Antibody substitutions against a Thermofilum nucleotidyltransferase domain

A tryptophan in a loop, reached by both antibody chains, was the most distinctive residue of this site. Beside it lay a helical stretch carrying another tryptophan, serines and charged side chains. The target was a nucleotidyltransferase domain-containing protein from Thermofilum sp., possibly just one domain of it, and the binder was an antibody Fv. All structures and outcomes here were predictions, and none came from experiment.

Target sequence: MEILVEAVKTVFGEGAEVYVFGSAVEGKLTVDSDVDIAIILEEPPRASREKSRLLSRLWKVMEEKGVPWWYPFEIHLLTKEELSLLEGAKLVRVL

Starting design: VH: EVKLVESEGGLVQPGSSMKFSCTASGFTFSKKSMAWVRQVPGKGLEWVANIDRDGSSTDYLDSLKSRFIISRDNAKNILYLQMSSLKSEDTATYYCARLEMKLGLSYWGQGTTLTVSS VL: DIVMTQSQKFMSTSVGDRVSVTCKASQNVNFNLAWYQQKPGQSPKALIYSALERASGVPDRFTGSGSGTDFTLTINNVQSEDLAYFCQQVKSRPLTFGGGTKLEIK

In silico complex, binder last:
Amino acid sequence: MEILVEAVKTVFGEGAEVYVFGSAVEGKLTVDSDVDIAIILEEPPRASREKSRLLSRLWKVMEEKGVPWWYPFEIHLLTKEELSLLEGAKLVRVL
Amino acid sequence: EVKLVESEGGLVQPGSSMKFSCTASGFTFSKKSMAWVRQVPGKGLEWVANIDRDGSSTDYLDSLKSRFIISRDNAKNILYLQMSSLKSEDTATYYCARLEMKLGLSYWGQGTTLTVSS
Amino acid sequence: DIVMTQSQKFMSTSVGDRVSVTCKASQNVNFNLAWYQQKPGQSPKALIYSALERASGVPDRFTGSGSGTDFTLTINNVQSEDLAYFCQQVKSRPLTFGGGTKLEIK
């Protein structure tokens, strides 16, 4: 998590918030489980190409910082409003 | 100019062992994950194994992990694939490739052919 | 395992045409999809990464589109040569490839 947080700061700046949710925080992890990561941005990209570019940069920075490539992160770029719509989800803030 | 050069292939009998090497240049080898991919006649491309940048973590196609070992020597810029208990199904062209985390295989070697035949 | 399906094994086309090669994933792979080009007798070469981004030195006549489960490689101004195109998901292991699509240039 600490390396992920540093990568998010590098790509999105100090103002980004990061939450963990889904099976990782609900105690339902299986060998096939993802770790769901919400990155909260005031203006997340709406166009698929801009989203793809930002996500590819995030992966490049995470690799540079030594994150193993098989870590099962599922990355979601959300507004704070969209985060509030995750009904029934337990959220753990990590940034 | 990134270059990946695999060692010479060969013809071996079933049950034999073989080791491929891949010499890397044109990039900082010790900072990149690497992979082996094989191209089986009639089946297309198949991921074999990958290794993280310091060699501390490896991963394999499940059917191969009891017989194949991926390793690396970062001082010499060499990636290895040790193959044992070879079967006719292992007949393929084997490619060394640089793995970009979650993005794909950015550079491929020229390929080296293993033929396993009785 | 995530199965990658390229439903068209062969596509007939002519130099200068526009063609679309499709790739379908059996489960969501987000943008973690790569495309490769392979010429006869050569190793594969990176073409598209992150579903939409051209690899270094790849001309803009190659365009990736899609995300999630449905992906397309669009090739404008097809050049002469029998070429094969493969997709690969890189979200989760095993890092599976599609079966490939070979263009037959007439």

Numbering runs sequentially along each chain. H: and L: mark the binder's heavy and light chains, and residues without a prefix, such as that loop tryptophan, Trp69, belong to the target. Substitutions came in pairs, so none was judged alone.

Step 1 changed H:asparagine 50 to threonine in CDR-H2 and L:leucine 52 to tyrosine in CDR-L2. The asparagine had rested on Trp69, and the leucine on Ser48, Arg49 and Ser52. If tested, the pair should come out ahead of the starting design, and it became the running best. Both replacements kept those partners, while H:Ser33 gained contact with Trp69. Threonine's methyl group may have suited the indole, and tyrosine may have covered more of the helix.

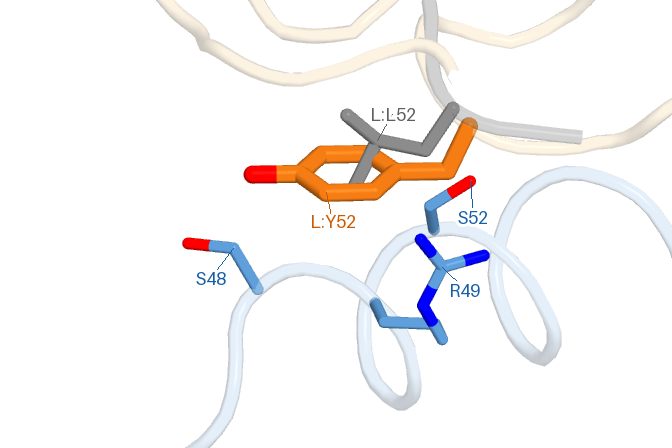
L:leucine 52 to tyrosine beside Ser48, Arg49 and Ser52, with the old side chain gray, the new one orange and target residues blue. Throughout, dashed lines are the polar contacts of just the one model drawn; the discussion ignores those that don't recur across predictions.

Step 2 changed H:glutamate 100 to aspartate in CDR-H3 and L:leucine 95 to aspartate in CDR-L3. The glutamate had sat near the like-charged Glu63, and the leucine against Trp69. Given these substitutions, the model expected greatly diminished binding, and they were dropped. The complex could not be placed reliably, so any explanation was tentative, but a carboxylate would be a poor substitute for leucine against an aromatic ring.

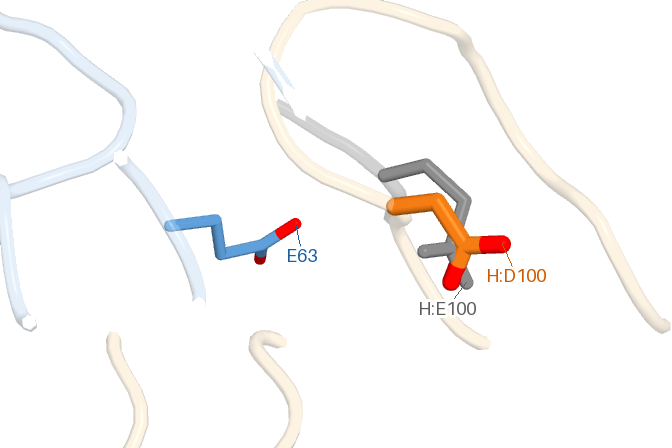
H:glutamate 100 to aspartate near Glu63, laid onto the earlier design's pose.

Step 3 changed H:lysine 102 to arginine in CDR-H3 and L:tyrosine 52 to alanine. The lysine had lain on Trp59, and the tyrosine along Ser48, Arg49 and Ser52. Predicted binding strength seemed level with the running best, which stayed in place. Arginine kept Trp59, hydrogen-bonded to the backbone of Tyr71 and Phe73, and formed a salt bridge with Glu74. Alanine lost the packing on Ser48 and Ser52, so a gain and a loss may have cancelled.

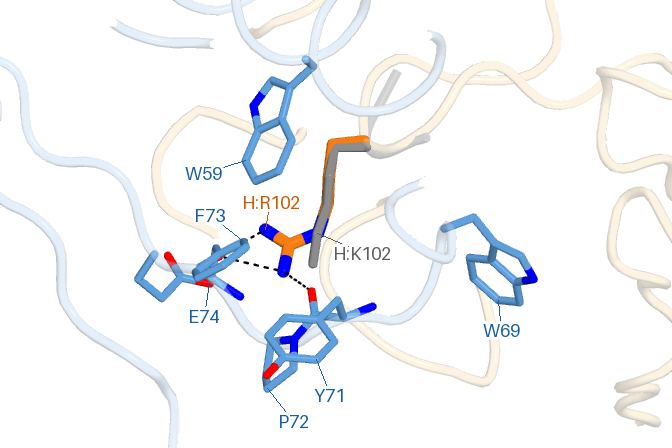
H:lysine 102 to arginine among Trp59, Tyr71, Phe73 and Glu74.

Step 4 changed H:isoleucine 51 to asparagine in CDR-H2 and L:arginine 93 to tyrosine in CDR-L3. The isoleucine had only grazed Trp69, whereas the arginine packed against it. In a test, this variant should fall behind the running best, so it was set aside. Tyrosine still met Trp69, but asparagine found no stable partner, H:Ser33 left Trp69, and L:Lys91 lost its salt bridge to Asp34. The isoleucine may have been supporting its own loop.

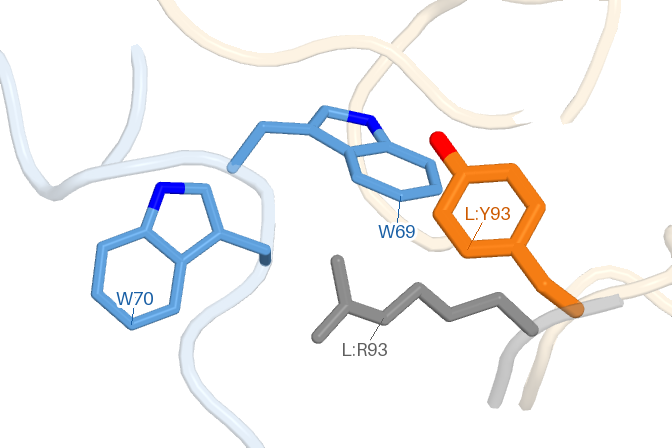
L:arginine 93 to tyrosine beside Trp69 and Trp70.

Step 5 changed L:phenylalanine 31 to aspartate in CDR-L1 and L:tyrosine 52 to phenylalanine. L:Phe31 had covered Ser48, Lys51, Ser52 and Leu55, next to the tyrosine's patch on Ser48, Arg49 and Ser52. The model expected much weaker binding, and neither was kept. L:Phe52 preserved the tyrosine's contacts, but aspartate reached only Ser52. Its hydrogen bond there probably could not repay the loss of a broad nonpolar face.

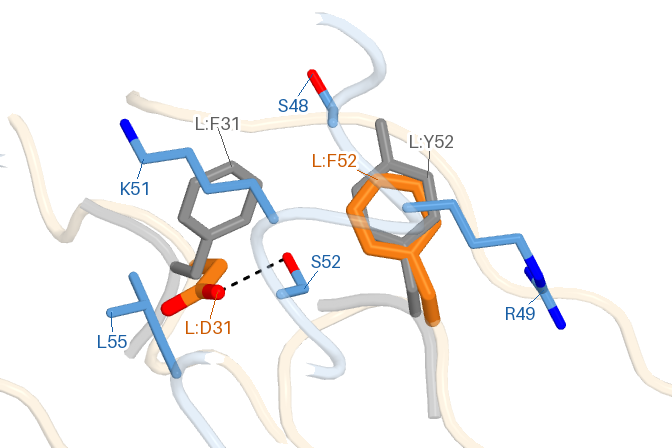
L:phenylalanine 31 to aspartate and L:tyrosine 52 to phenylalanine beside Ser48, Arg49, Lys51, Ser52 and Leu55.

Step 6 changed H:lysine 102 to arginine and L:serine 50 to glycine in CDR-L2. The lysine had touched Trp59, and the serine had hydrogen-bonded to Ser52 through side chain and backbone. Predicted binding strength was higher than for the running best, and both substitutions were carried forward. Arginine again lay on Trp59 and bonded to the backbone of Tyr71 and Phe73, while glycine retained a backbone bond to Ser52. The guanidinium group plausibly helped by joining ring contact to hydrogen bonding, though glycine may also have eased the fit.

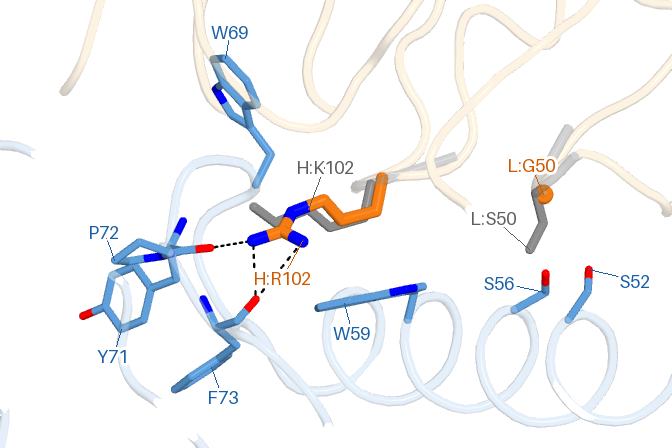
H:lysine 102 to arginine and L:serine 50 to glycine with Ser52, Trp59, Tyr71 and Phe73.

Step 7 changed H:arginine 53 to threonine in CDR-H2 and H:arginine 102 to phenylalanine. H:Arg53 had bonded to the backbone of Glu63, and H:Arg102 had linked Trp59 with Tyr71 and Phe73. If tested, the pair should trail the running best by far, and it was discarded. Threonine made no lasting contact, and phenylalanine kept only Trp59. Threonine was probably too short to reach the target backbone, and phenylalanine had no side-chain donor to offer it.

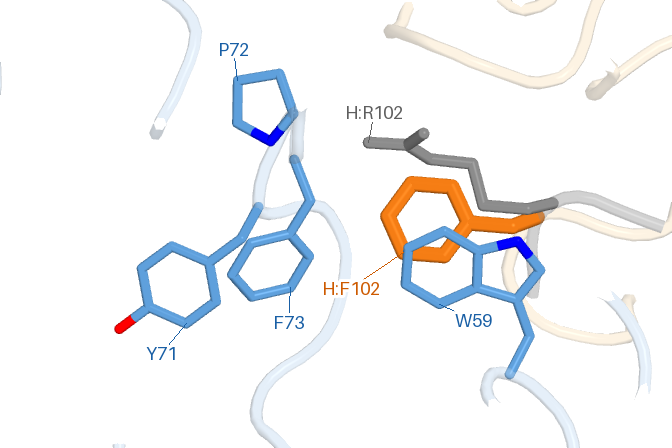
H:arginine 102 to phenylalanine among Trp59, Tyr71, Pro72 and Phe73.

Step 8 changed L:phenylalanine 31 to glutamine and L:leucine 95 to threonine. The phenylalanine had spanned the helix from Ser48 to Leu55, and the leucine had touched Trp69. Given this pair, the model expected sharply diminished binding, and the running best stood. Glutamine bonded to the backbone of Ser48 and touched Ser52 but missed Lys51 and Leu55. Threonine lost Trp69, and framework residue L:Tyr49 lost Ser56 and Lys60. Smaller, more polar side chains apparently loosened both patches.

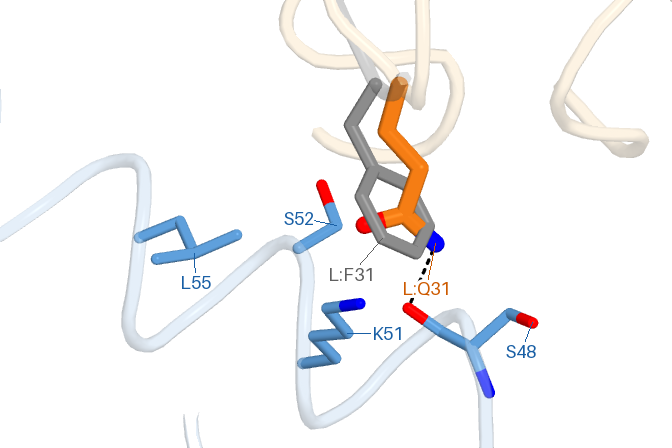
L:phenylalanine 31 to glutamine beside Ser48, Lys51, Ser52 and Leu55.

Step 9 changed H:serine 57 to threonine in CDR-H2 and L:tyrosine 52 to arginine. The serine had brushed Trp70, and the tyrosine had lain on Ser48, Arg49 and Ser52. Predicted binding strength was far lower than for the running best, so neither was retained. Threonine packed on Trp70 and hydrogen-bonded to it, arginine kept the tyrosine's partners, and L:Arg93 left Trp69. These contacts hardly explained so large a drop, although repulsion from Arg49 was possible.

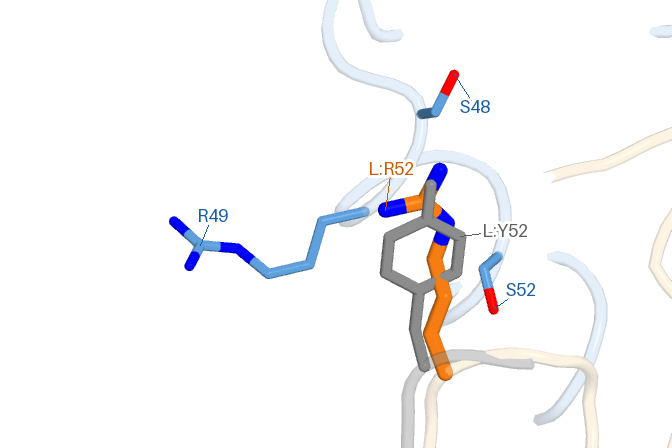
L:tyrosine 52 to arginine beside Ser48, Arg49 and Ser52.

Step 10 changed H:arginine 102 to glycine and L:tyrosine 52 to leucine. The arginine had engaged Trp59, Tyr71 and Phe73, and the tyrosine Ser48, Arg49 and Ser52. In a test, the variant should come out behind the running best, and it was dropped. Leucine held the same patch, but glycine only skimmed Trp59 and Trp69. The missing arginine side chain was a likely cost, though the return to leucine could have contributed.

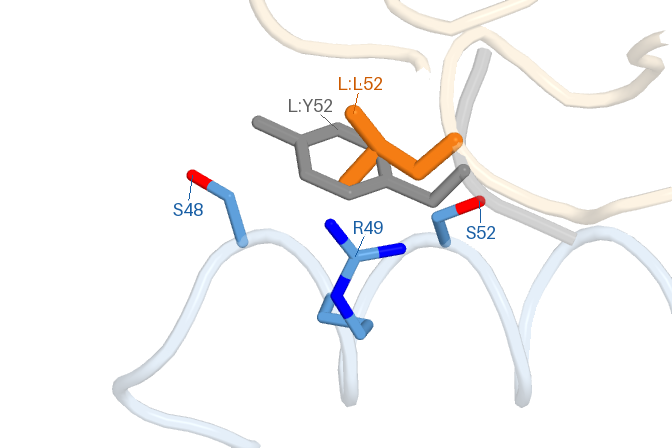
L:tyrosine 52 to leucine beside Ser48, Arg49 and Ser52.

Step 11 changed H:arginine 53 to lysine and L:phenylalanine 31 to tyrosine. The arginine had bonded to the backbone of Glu63, and the phenylalanine had covered Ser48, Lys51, Ser52 and Leu55. The model expected essentially unaltered binding, and the running best was kept. Lysine packed on Glu63 and bonded to the backbone of Val67. Tyrosine preserved the ring's contacts and added a hydrogen bond to Ser48. Retaining a long cation and an aromatic ring seemed sufficient.

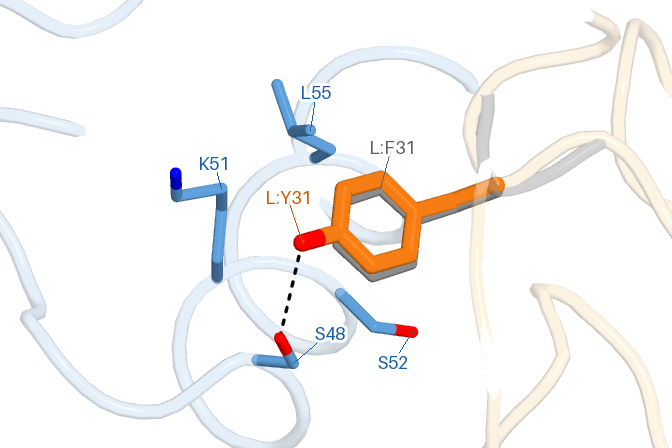
L:phenylalanine 31 to tyrosine beside Ser48, Lys51, Ser52 and Leu55.

Step 12 changed H:serine 33 to asparagine in CDR-H1 and H:arginine 102 to leucine. The serine had touched Trp69, and the arginine Trp59, Tyr71 and Phe73. Predicted binding strength fell far below that of the running best, and the pair was discarded. Asparagine kept Trp69 and added a hydrogen bond to Glu63, while leucine touched only Trp59. As with phenylalanine, nonpolar contact apparently could not replace the arginine's bonds to the target backbone.

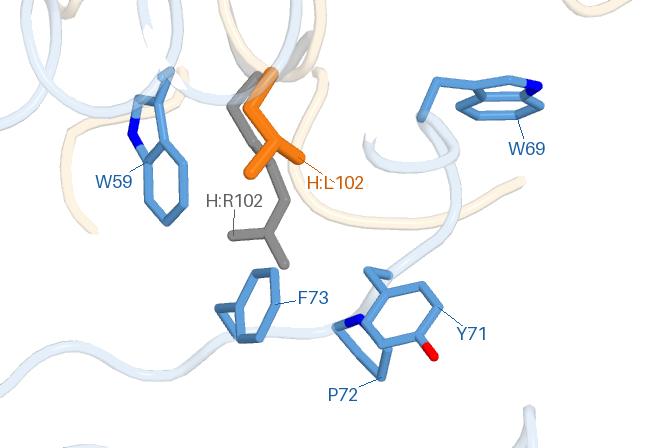
H:arginine 102 to leucine among Trp59, Trp69, Tyr71 and Phe73.

Step 13 changed H:leucine 99 to arginine and H:leucine 103 to proline, both in CDR-H3. H:Leu99 had packed on Trp69, and H:Leu103 on Ser56, Trp59 and Lys60. If tested, this variant should finish well behind the running best, which remained. Arginine kept Trp69 and formed a salt bridge with Glu63, but proline left the helix for Trp69. H:Ser33, H:Thr50 and H:Arg53 lost their contacts, suggesting that a reshaped loop outweighed the new salt bridge.

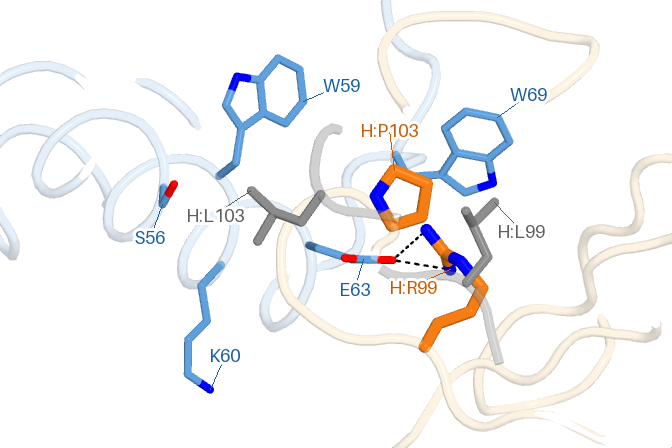
H:leucine 99 to arginine and H:leucine 103 to proline with Ser56, Trp59, Lys60, Glu63 and Trp69.

Step 14 changed H:leucine 99 to isoleucine and L:phenylalanine 31 to aspartate. The leucine had rested on Trp69, and the phenylalanine along Ser48, Lys51, Ser52 and Leu55. Given these substitutions, the model expected greatly diminished binding, and neither was kept. Isoleucine stayed on Trp69, whereas aspartate scarcely reached Ser52 and Leu55. Alongside steps 5, 8 and 11, this suggested that L:31 needed a ring.

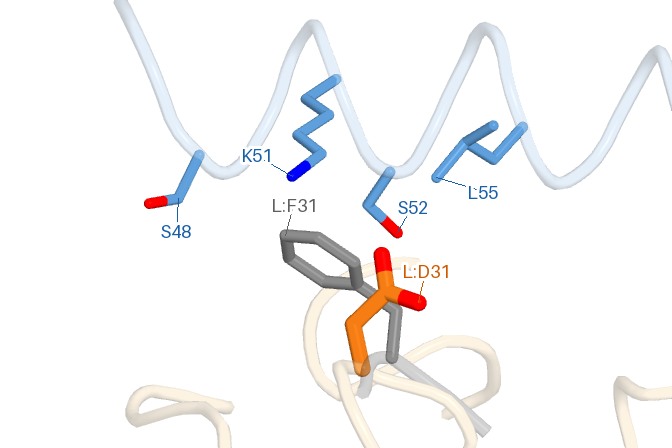
L:phenylalanine 31 to aspartate beside Ser48, Lys51, Ser52 and Leu55.

Step 15 changed L:asparagine 30 to glycine and L:asparagine 32 to phenylalanine, both in CDR-L1. L:Asn30 had hydrogen-bonded to Glu74, and L:Asn32 had lightly touched Trp59. Predicted binding strength was much lower than for the running best, and the pair was dropped. Glycine lost Glu74. Phenylalanine packed on Trp59, but H:Leu103 left that residue and H:Arg102 lost its bond to Phe73. The added ring may have crowded CDR-H3.

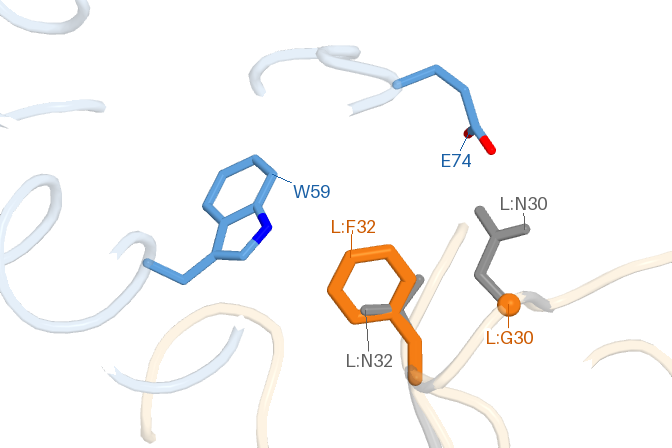
L:asparagine 30 to glycine and L:asparagine 32 to phenylalanine with Trp59 and Glu74.

Step 16 changed H:arginine 53 to tyrosine and H:arginine 102 to leucine. The former arginine had bonded to the backbone of Glu63, and the latter to that of Tyr71 and Phe73 while lying on Trp59. In a test, the variant should come out far behind the running best, and it was not kept. No dependable binding geometry emerged, so new contacts could not be read. Losing both long cationic donors was a plausible cause, as in step 7.

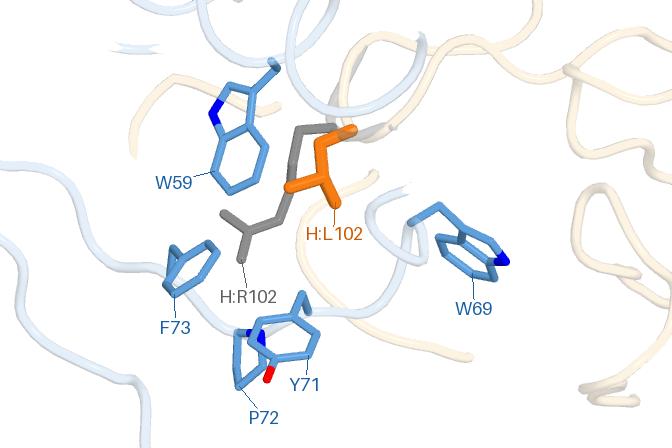
H:arginine 102 to leucine with Trp59, Trp69, Tyr71 and Phe73.

The best design overall came from step 6 and carried H:Thr50, H:Arg102, L:Gly50 and L:Tyr52. It was predicted to bind better than the starting design, with a confidently modelled interface.

Final design: VH: EVKLVESEGGLVQPGSSMKFSCTASGFTFSKKSMAWVRQVPGKGLEWVATIDRDGSSTDYLDSLKSRFIISRDNAKNILYLQMSSLKSEDTATYYCARLEMRLGLSYWGQGTTLTVSS VL: DIVMTQSQKFMSTSVGDRVSVTCKASQNVNFNLAWYQQKPGQSPKALIYGAYERASGVPDRFTGSGSGTDFTLTINNVQSEDLAYFCQQVKSRPLTFGGGTKLEIK

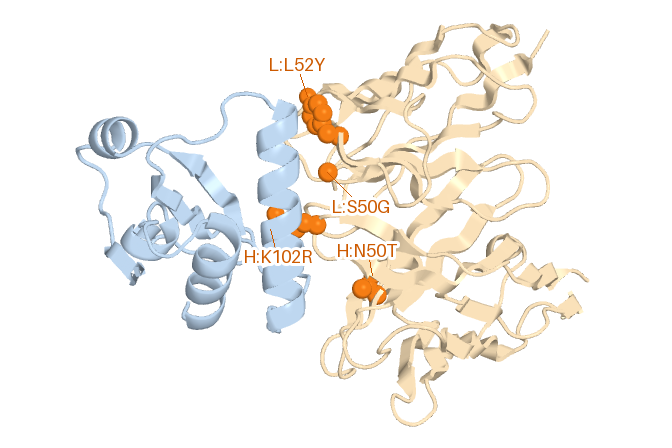
The whole final complex, with the target pale blue, the binder pale orange and side chains that differ from the start as orange spheres.

The predictions favored a binder that surrounded both Trp59 and Trp69. H:Met101 bridged them, H:Leu103 covered Trp59 and its helix, and H:Ser33, H:Thr50, H:Leu99, L:Arg93 and L:Leu95 enclosed Trp69. They favored arginine at H:102 to reach the backbone of Tyr71 and Phe73, arginine or lysine at H:53, and an aromatic ring at L:31. Tyrosine at L:52 and glycine at L:50 suited the helix near Ser52, while L:Asn30 and L:Lys91 met Glu74.

With the caution that every substitution had a partner, the predictions argued against small polar residues at L:31 and L:95, uncharged replacements at H:53 and H:102, proline at H:103, bulk at L:32 and arginine at L:52. They generally favored preserving packing and bonds to the target backbone over trading them for a new polar contact elsewhere.